Side-chain replacements in a nanobody against a Clostridium DUF3139 protein

The target was a DUF3139 domain-containing protein from Clostridium: MFDKLNKKWITKHKIVTVLIGLCFTQMAVIGYKKYQVYNNVRAYLINTKGYKAQNIKKIKVTHTYLGIILGPSSYPISVVFTDEPNALYQYAGYDKIYQLGVAGKPNEGKDFKYFEKPNVSK

The starting nanobody, numbered sequentially and not by an antibody scheme, was: EVQLVESGGGLVQPGRSLTLSCAASGSPVYIYLMGWYRQAPGKQRELVAAIAGRHTFYADSVKGRFTISRDNAKNSIYLQMNSLRPEDTALYYCARILFFDPELHYWGQGTQVTVSS

Nothing was measured in a lab: the structures were computed, and each effect was judged from the predicted interface.

1. The first candidate put lysine in place of Leu33 in CDR1 of the starting template, and the predicted effect was unfavorable for binding. The leucine had only grazed target Gln90 and Leu100, and the lysine variant could not be placed reliably on the target. Such light contacts explained little, though a charged group may have been costly so near the target's nonpolar Leu100. The template kept its leucine.

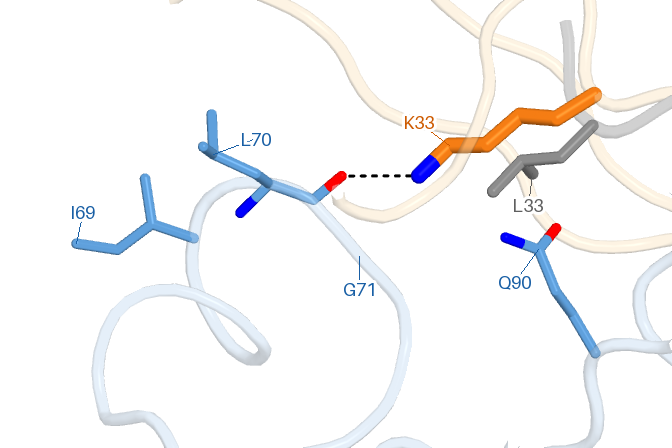
Lysine in place of Leu33, with the old side chain in gray, the new one in orange, and target Ile69, Leu70, Gly71 and Gln90 in blue. Dashes in these pictures mark polar contacts in a single prediction; some don't hold up in repeat predictions, and the text doesn't count them.

2. Next came serine in place of Phe57 in CDR2, and my guess from the prediction was that it left binding about unchanged. The ring had rested against target Leu70, Tyr98 and Leu100, whereas the serine touched target Ile69 and hydrogen-bonded to the backbone of Ile68. The new contacts may have roughly paid for the lost nonpolar surface. With no clear gain, Phe57 stayed.

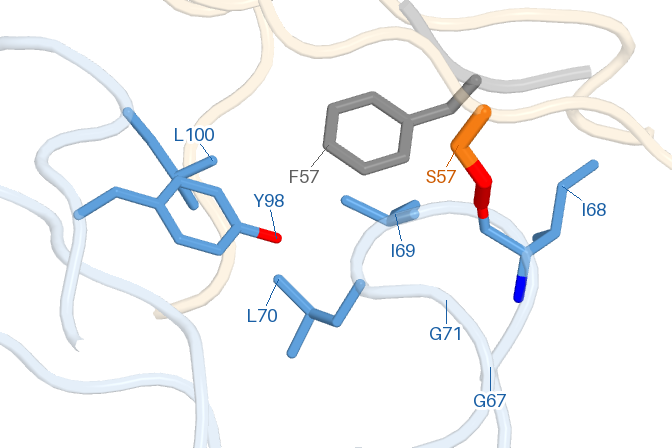
Serine in place of Phe57, shown with target Ile68, Ile69, Leu70, Tyr98 and Leu100.

3. The binder bearing arginine in place of Tyr30 in CDR1 was predicted to stick to the target less well than the template. The tyrosine had lain against target Phe115 and Pro118, both natural partners for an aromatic ring. The arginine variant gave no trustworthy pose, so I could only infer that a flexible, charged chain was a poor substitute on that patch. It was not kept.

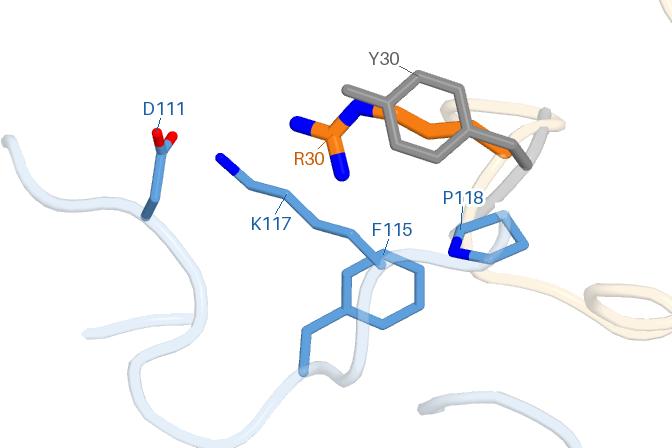
Arginine in place of Tyr30, shown with target Asp111, Phe115, Lys117 and Pro118.

4. With methionine in place of His55 in CDR2, the binder was expected to engage the target less tightly than the template did. The histidine had leaned on target Tyr98, but after the replacement the docking was too uncertain to read. A flat, polar ring perhaps suited the tyrosine better than a flexible thioether did. His55 was retained.

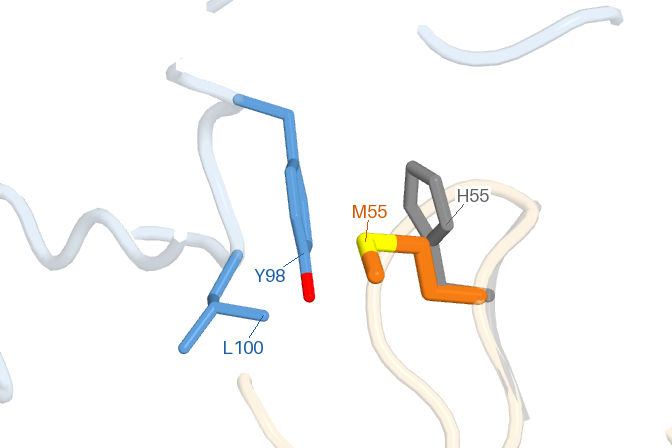
Methionine in place of His55, with the variant laid onto the earlier design's pose beside target Tyr98 and Leu100.

5. For leucine in place of Tyr30 in CDR1, the computed effect on binding was unfavorable. No dependable pose emerged to show whether leucine could reach target Phe115 and Pro118 as the tyrosine had. Taken with the arginine result, this suggested that being nonpolar was not enough and that the shape of the ring mattered. The template was unchanged.

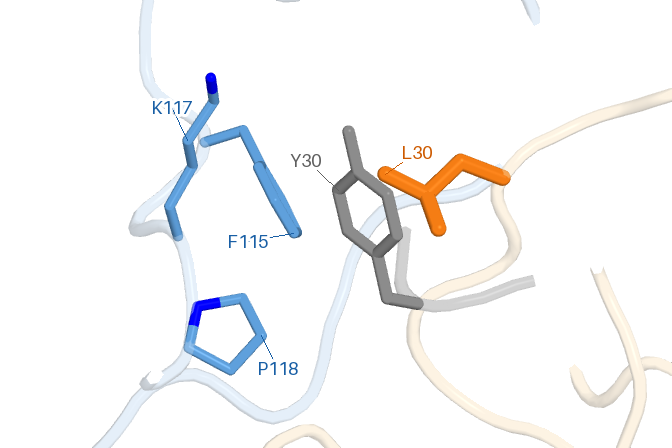
Leucine in place of Tyr30, with the variant laid onto the earlier design's pose beside target Phe115, Lys117 and Pro118.

6. My reading of the prediction for methionine in place of Phe99 in CDR3 was that it strengthened binding. The phenylalanine had contacted target Pro76 while its backbone hydrogen-bonded to target Gln90. Methionine preserved both interactions and also reached target Leu70 and Leu100. Its unbranched chain could probably bend between these nonpolar groups in a way the rigid ring could not. This candidate became the template.

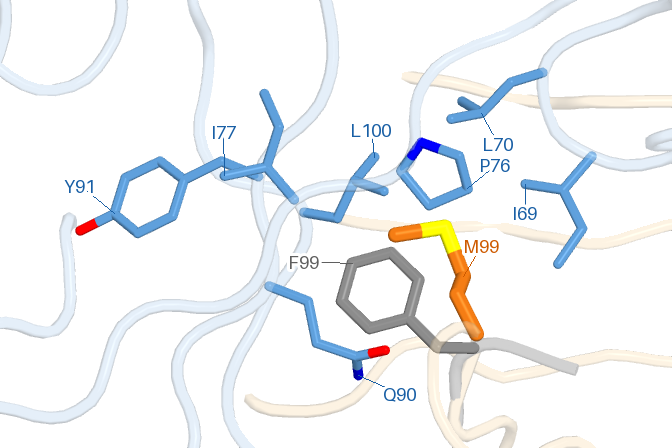
Methionine in place of Phe99, shown with target Ile69, Leu70, Pro76, Gln90 and Leu100.

7. Leucine in place of Tyr30 was tried again, now alongside Met99, and this binder was predicted to stick far worse than the template. The tyrosine had still been sitting against target Phe115 and Pro118, and again the leucine variant had no convincing placement. The gain in CDR3 apparently had not made the CDR1 ring dispensable, and Tyr30 remained.

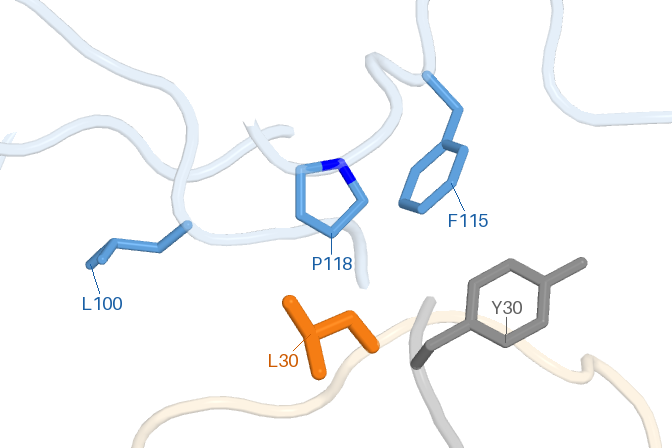
Leucine in place of Tyr30, shown with target Leu100, Phe115 and Pro118.

8. The binder bearing glutamate in place of Arg54 in CDR2 was modelled as engaging the target about as tightly as the template did. Arginine had only brushed target Asn119, whereas glutamate lay against Pro118 and Asn119 and hydrogen-bonded to the latter's backbone. The pose also shifted: binder Met99 gained target Ser78 but lost Leu70 and Leu100, and binder Phe100 lost target Thr62. The local gain and the distant losses plausibly cancelled. The template kept Arg54.

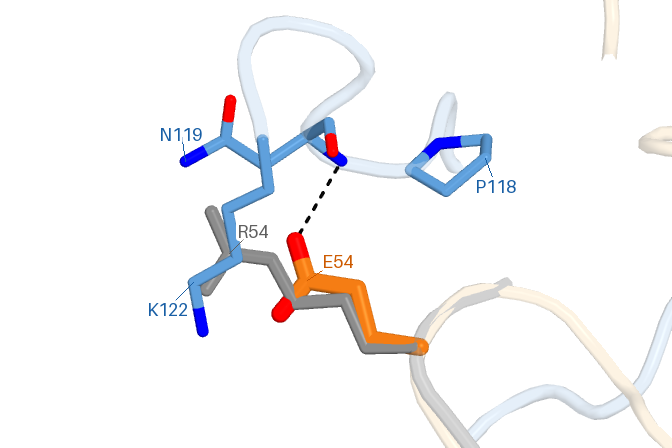
Glutamate in place of Arg54, shown with target Pro118, Asn119 and Lys122.

9. Leucine in place of Ile31 in CDR1 had a strongly unfavorable predicted effect on binding. The isoleucine had nestled among target Val102, Phe112 and Phe115, with a backbone-to-backbone hydrogen bond to Val102. The leucine variant could not be positioned with confidence, so its contacts offered no explanation. Since the two side chains are isomers, I suspected that the site was sensitive to shape. The replacement was dropped.

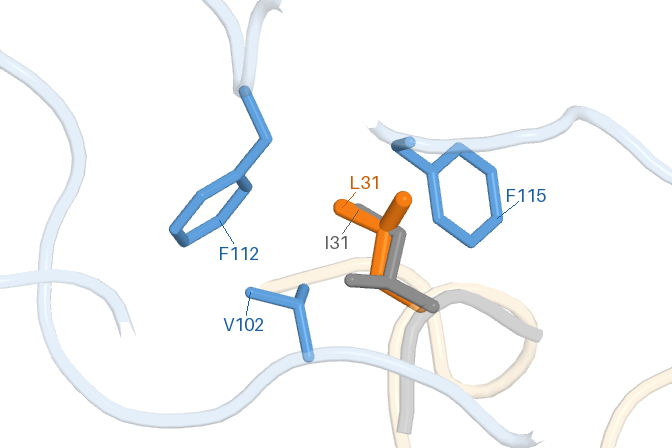
Leucine in place of Ile31, with the variant laid onto the earlier design's pose beside target Val102, Phe112 and Phe115.

10. With serine in place of Met99 in CDR3, my guess from the model was that binding weakened greatly. Methionine had bridged target Leu70, Pro76 and Leu100 while its backbone bonded to Gln90, and the serine variant yielded no reliable arrangement. A short, polar side chain presumably could not span that nonpolar surface. Met99 stayed in the template.

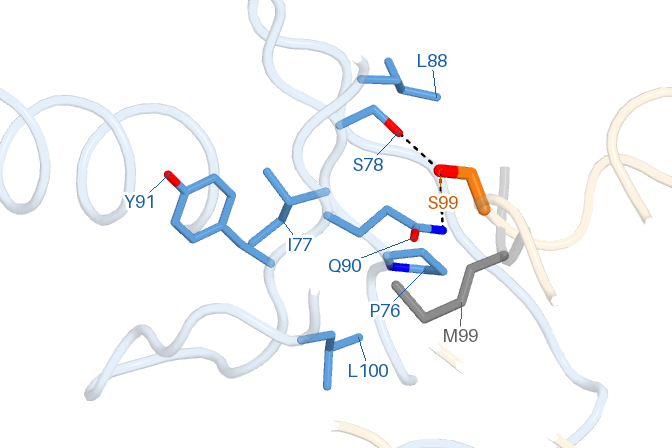
Serine in place of Met99, shown with target Pro76, Ser78, Gln90 and Leu100.

11. The binder bearing tryptophan in place of Ile31 in CDR1 was predicted to stick better than the template. It kept the backbone hydrogen bond with target Val102 and, although it no longer packed against that residue, stayed in contact with target Phe112 and Phe115. No new partner accounted for the gain, but the broad indole may have matched the two phenyl rings better. Given the leucine result, fit seemed to matter more than hydrophobicity alone. Trp31 joined Met99 in the template.

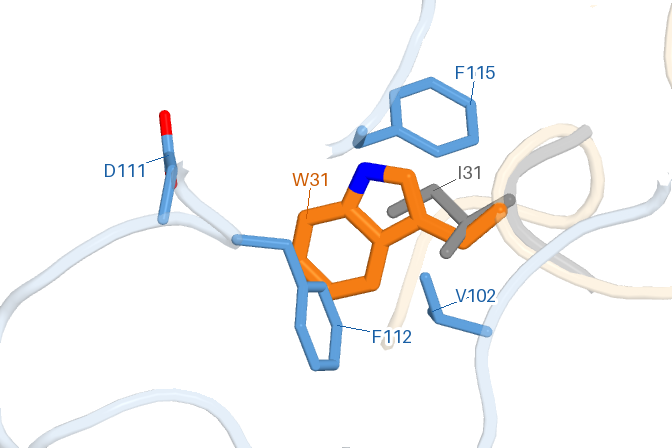
Tryptophan in place of Ile31, shown with target Val102, Asp111, Phe112 and Phe115.

12. With glycine in place of Met99 in CDR3, the binder was computed to engage the target far less tightly than the template did. Here methionine had contacted target Ile69, Leu70, Pro76 and Leu100 and made its backbone hydrogen bond to Gln90, while glycine merely skimmed Gln90. Its neighbors adjusted, with binder Leu98 meeting target Ala103 and binder Phe100 trading target Ser78 for Leu70 and Leu100. That evidently fell short of compensating and, as with serine, pointed to a need for a long nonpolar side chain. Methionine was retained.

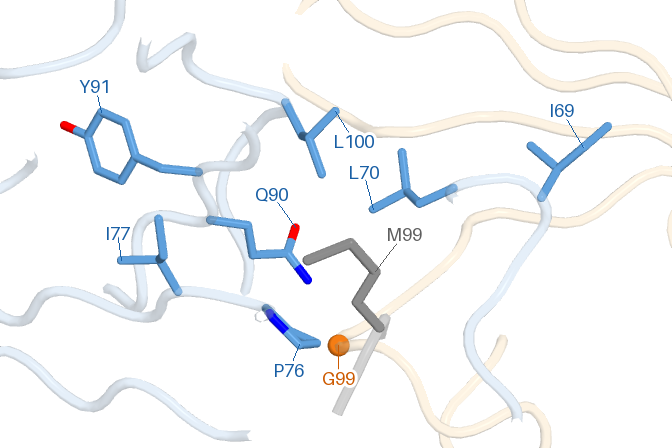
Glycine in place of Met99, shown with target Ile69, Leu70, Pro76, Gln90 and Leu100.

13. For valine in place of Ala52 in CDR2, the predicted effect was strongly unfavorable for binding. The alanine had sat directly against target Leu100, and the valine variant's pose was too doubtful to interpret. Two extra methyl groups so close to the backbone probably found no room there. The template kept its alanine.

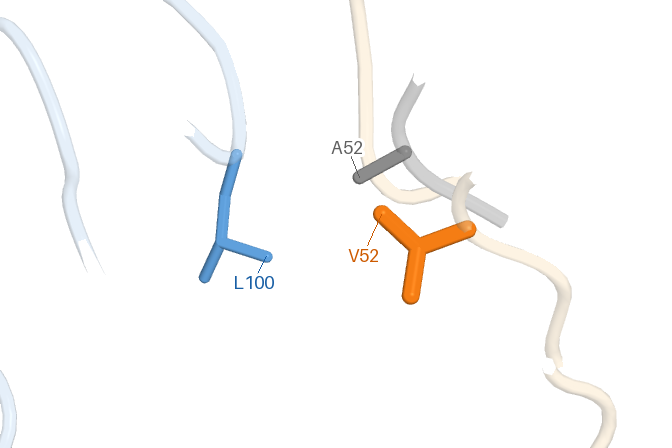
Valine in place of Ala52, shown with target Leu100.

14. I took the prediction for tryptophan in place of Phe100 in CDR3 to mean that it weakened binding. In this template the phenylalanine had rested on target Ser78, whereas the tryptophan lay against target Pro76 and Leu100. Those were reasonable partners for an indole, so the contacts did not explain the loss. The larger ring may have intruded on surface that binder Met99 already used. Phe100 was kept.

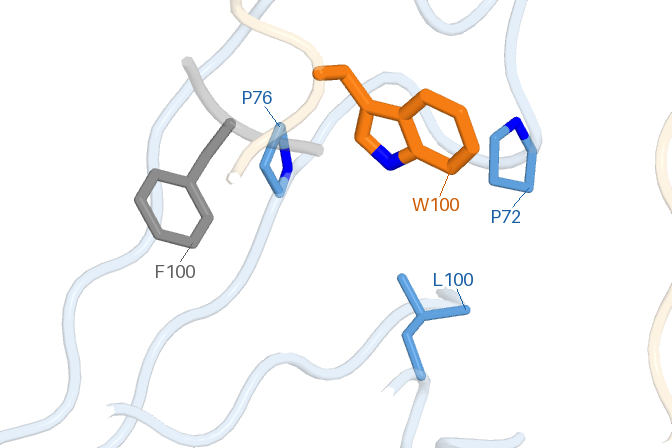
Tryptophan in place of Phe100, with the old binder laid onto the new pose beside target Pro72, Pro76 and Leu100.

15. The binder bearing serine in place of Leu98 in CDR3 was expected to stick better than the template. Leucine had made only glancing contact with target Gln90 and Ala103, and serine was similarly loose against those two and Leu88. The main changes lay elsewhere: binder Tyr32 gained target Phe112, binder Phe100 gained target Lys60, and binder Leu104 gained target Ala103, while binder Met99 lost target Leu70. Removing a bulky, little-used side chain may have let the surrounding loops settle. Ser98 was carried forward.

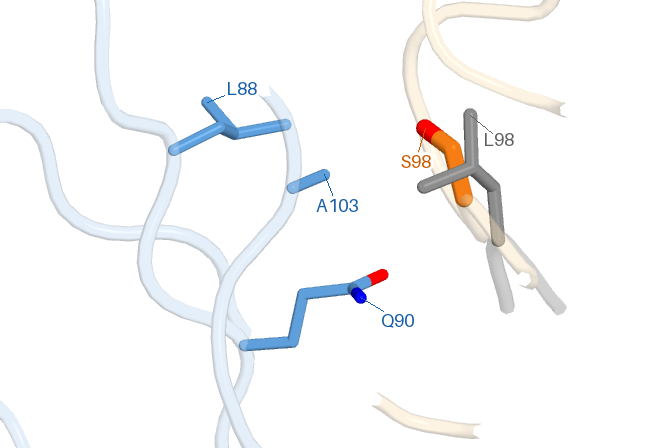
Serine in place of Leu98, shown with target Leu88, Gln90 and Ala103.

16. With glycine in place of Ala52 in CDR2, the binder was predicted to engage the target more tightly than the template did. Alanine's packing against target Leu100 gave way to faint contact with Gln99 and Leu100, but neighboring binder Gly53 formed a backbone-to-backbone hydrogen bond with that same leucine. Binder Met99 also gained target Leu66, and binder Trp31 lost a contact with target Asp111. Removing the methyl probably let CDR2 approach the target strand, which would also fit the valine result. Gly52 was kept.

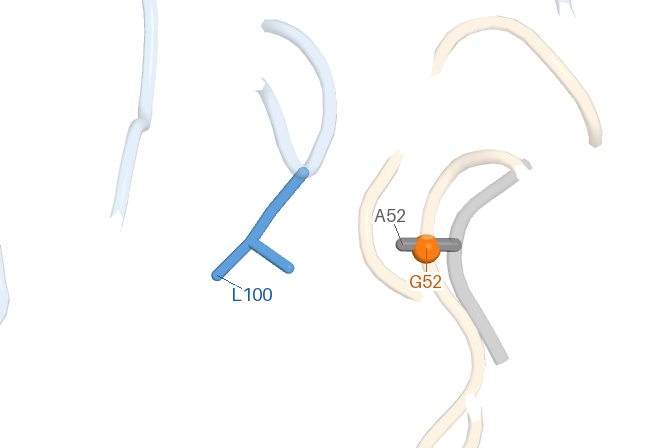
Glycine in place of Ala52, shown with target Leu100.

The best design overall combined Trp31, Gly52, Ser98 and Met99. It ranked far above the start in the predictions, and its interface was modelled with confidence.

Its sequence was: EVQLVESGGGLVQPGRSLTLSCAASGSPVYWYLMGWYRQAPGKQRELVAAIGGRHTFYADSVKGRFTISRDNAKNSIYLQMNSLRPEDTALYYCARISMFDPELHYWGQGTQVTVSS

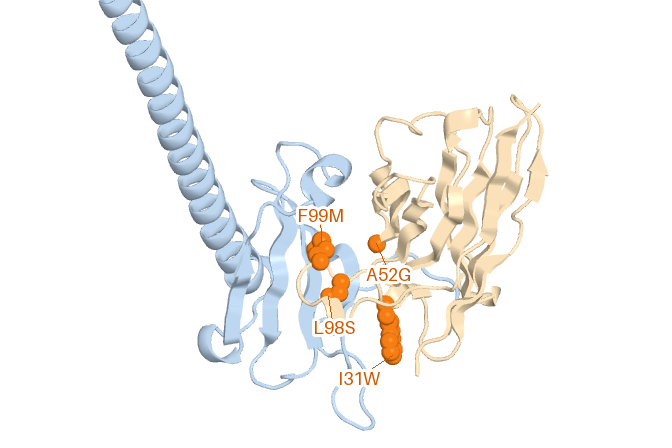
The whole final complex, with the target in pale blue, the binder in pale orange, and the side chains that differ from the start as orange spheres.

Taken together, the predictions favored a binder that covered the target's nonpolar patches while bringing its own backbone close to the target's strands. In the final model, binder Trp31 and Gly53 hydrogen-bonded to the backbones of target Val102 and Leu100, respectively, and the backbones of binder Ile97 and Met99 bonded to target Gln90. In CDR1, aromatic rings did best, with Tyr30 against target Phe115 and Pro118 and Trp31 against target Phe112 and Phe115. In CDR3, position 99 favored a long, flexible, nonpolar chain reaching target Leu66, Pro76 and Leu100, next to a phenylalanine at 100 that covered target Lys60, Thr62 and Pro76 through Ser78.

Elsewhere the predictions favored making room, with glycine at binder position 52 and serine at 98. They also favored keeping binder Leu33 by target Leu100 and binder His55 by target Tyr98, while positions 54 and 57 each tolerated the one replacement tried. The choices to avoid, by these predictions, were arginine or leucine at 30, leucine at 31, lysine at 33, added bulk at 52, methionine at 55, a very small residue at 99 and tryptophan at 100.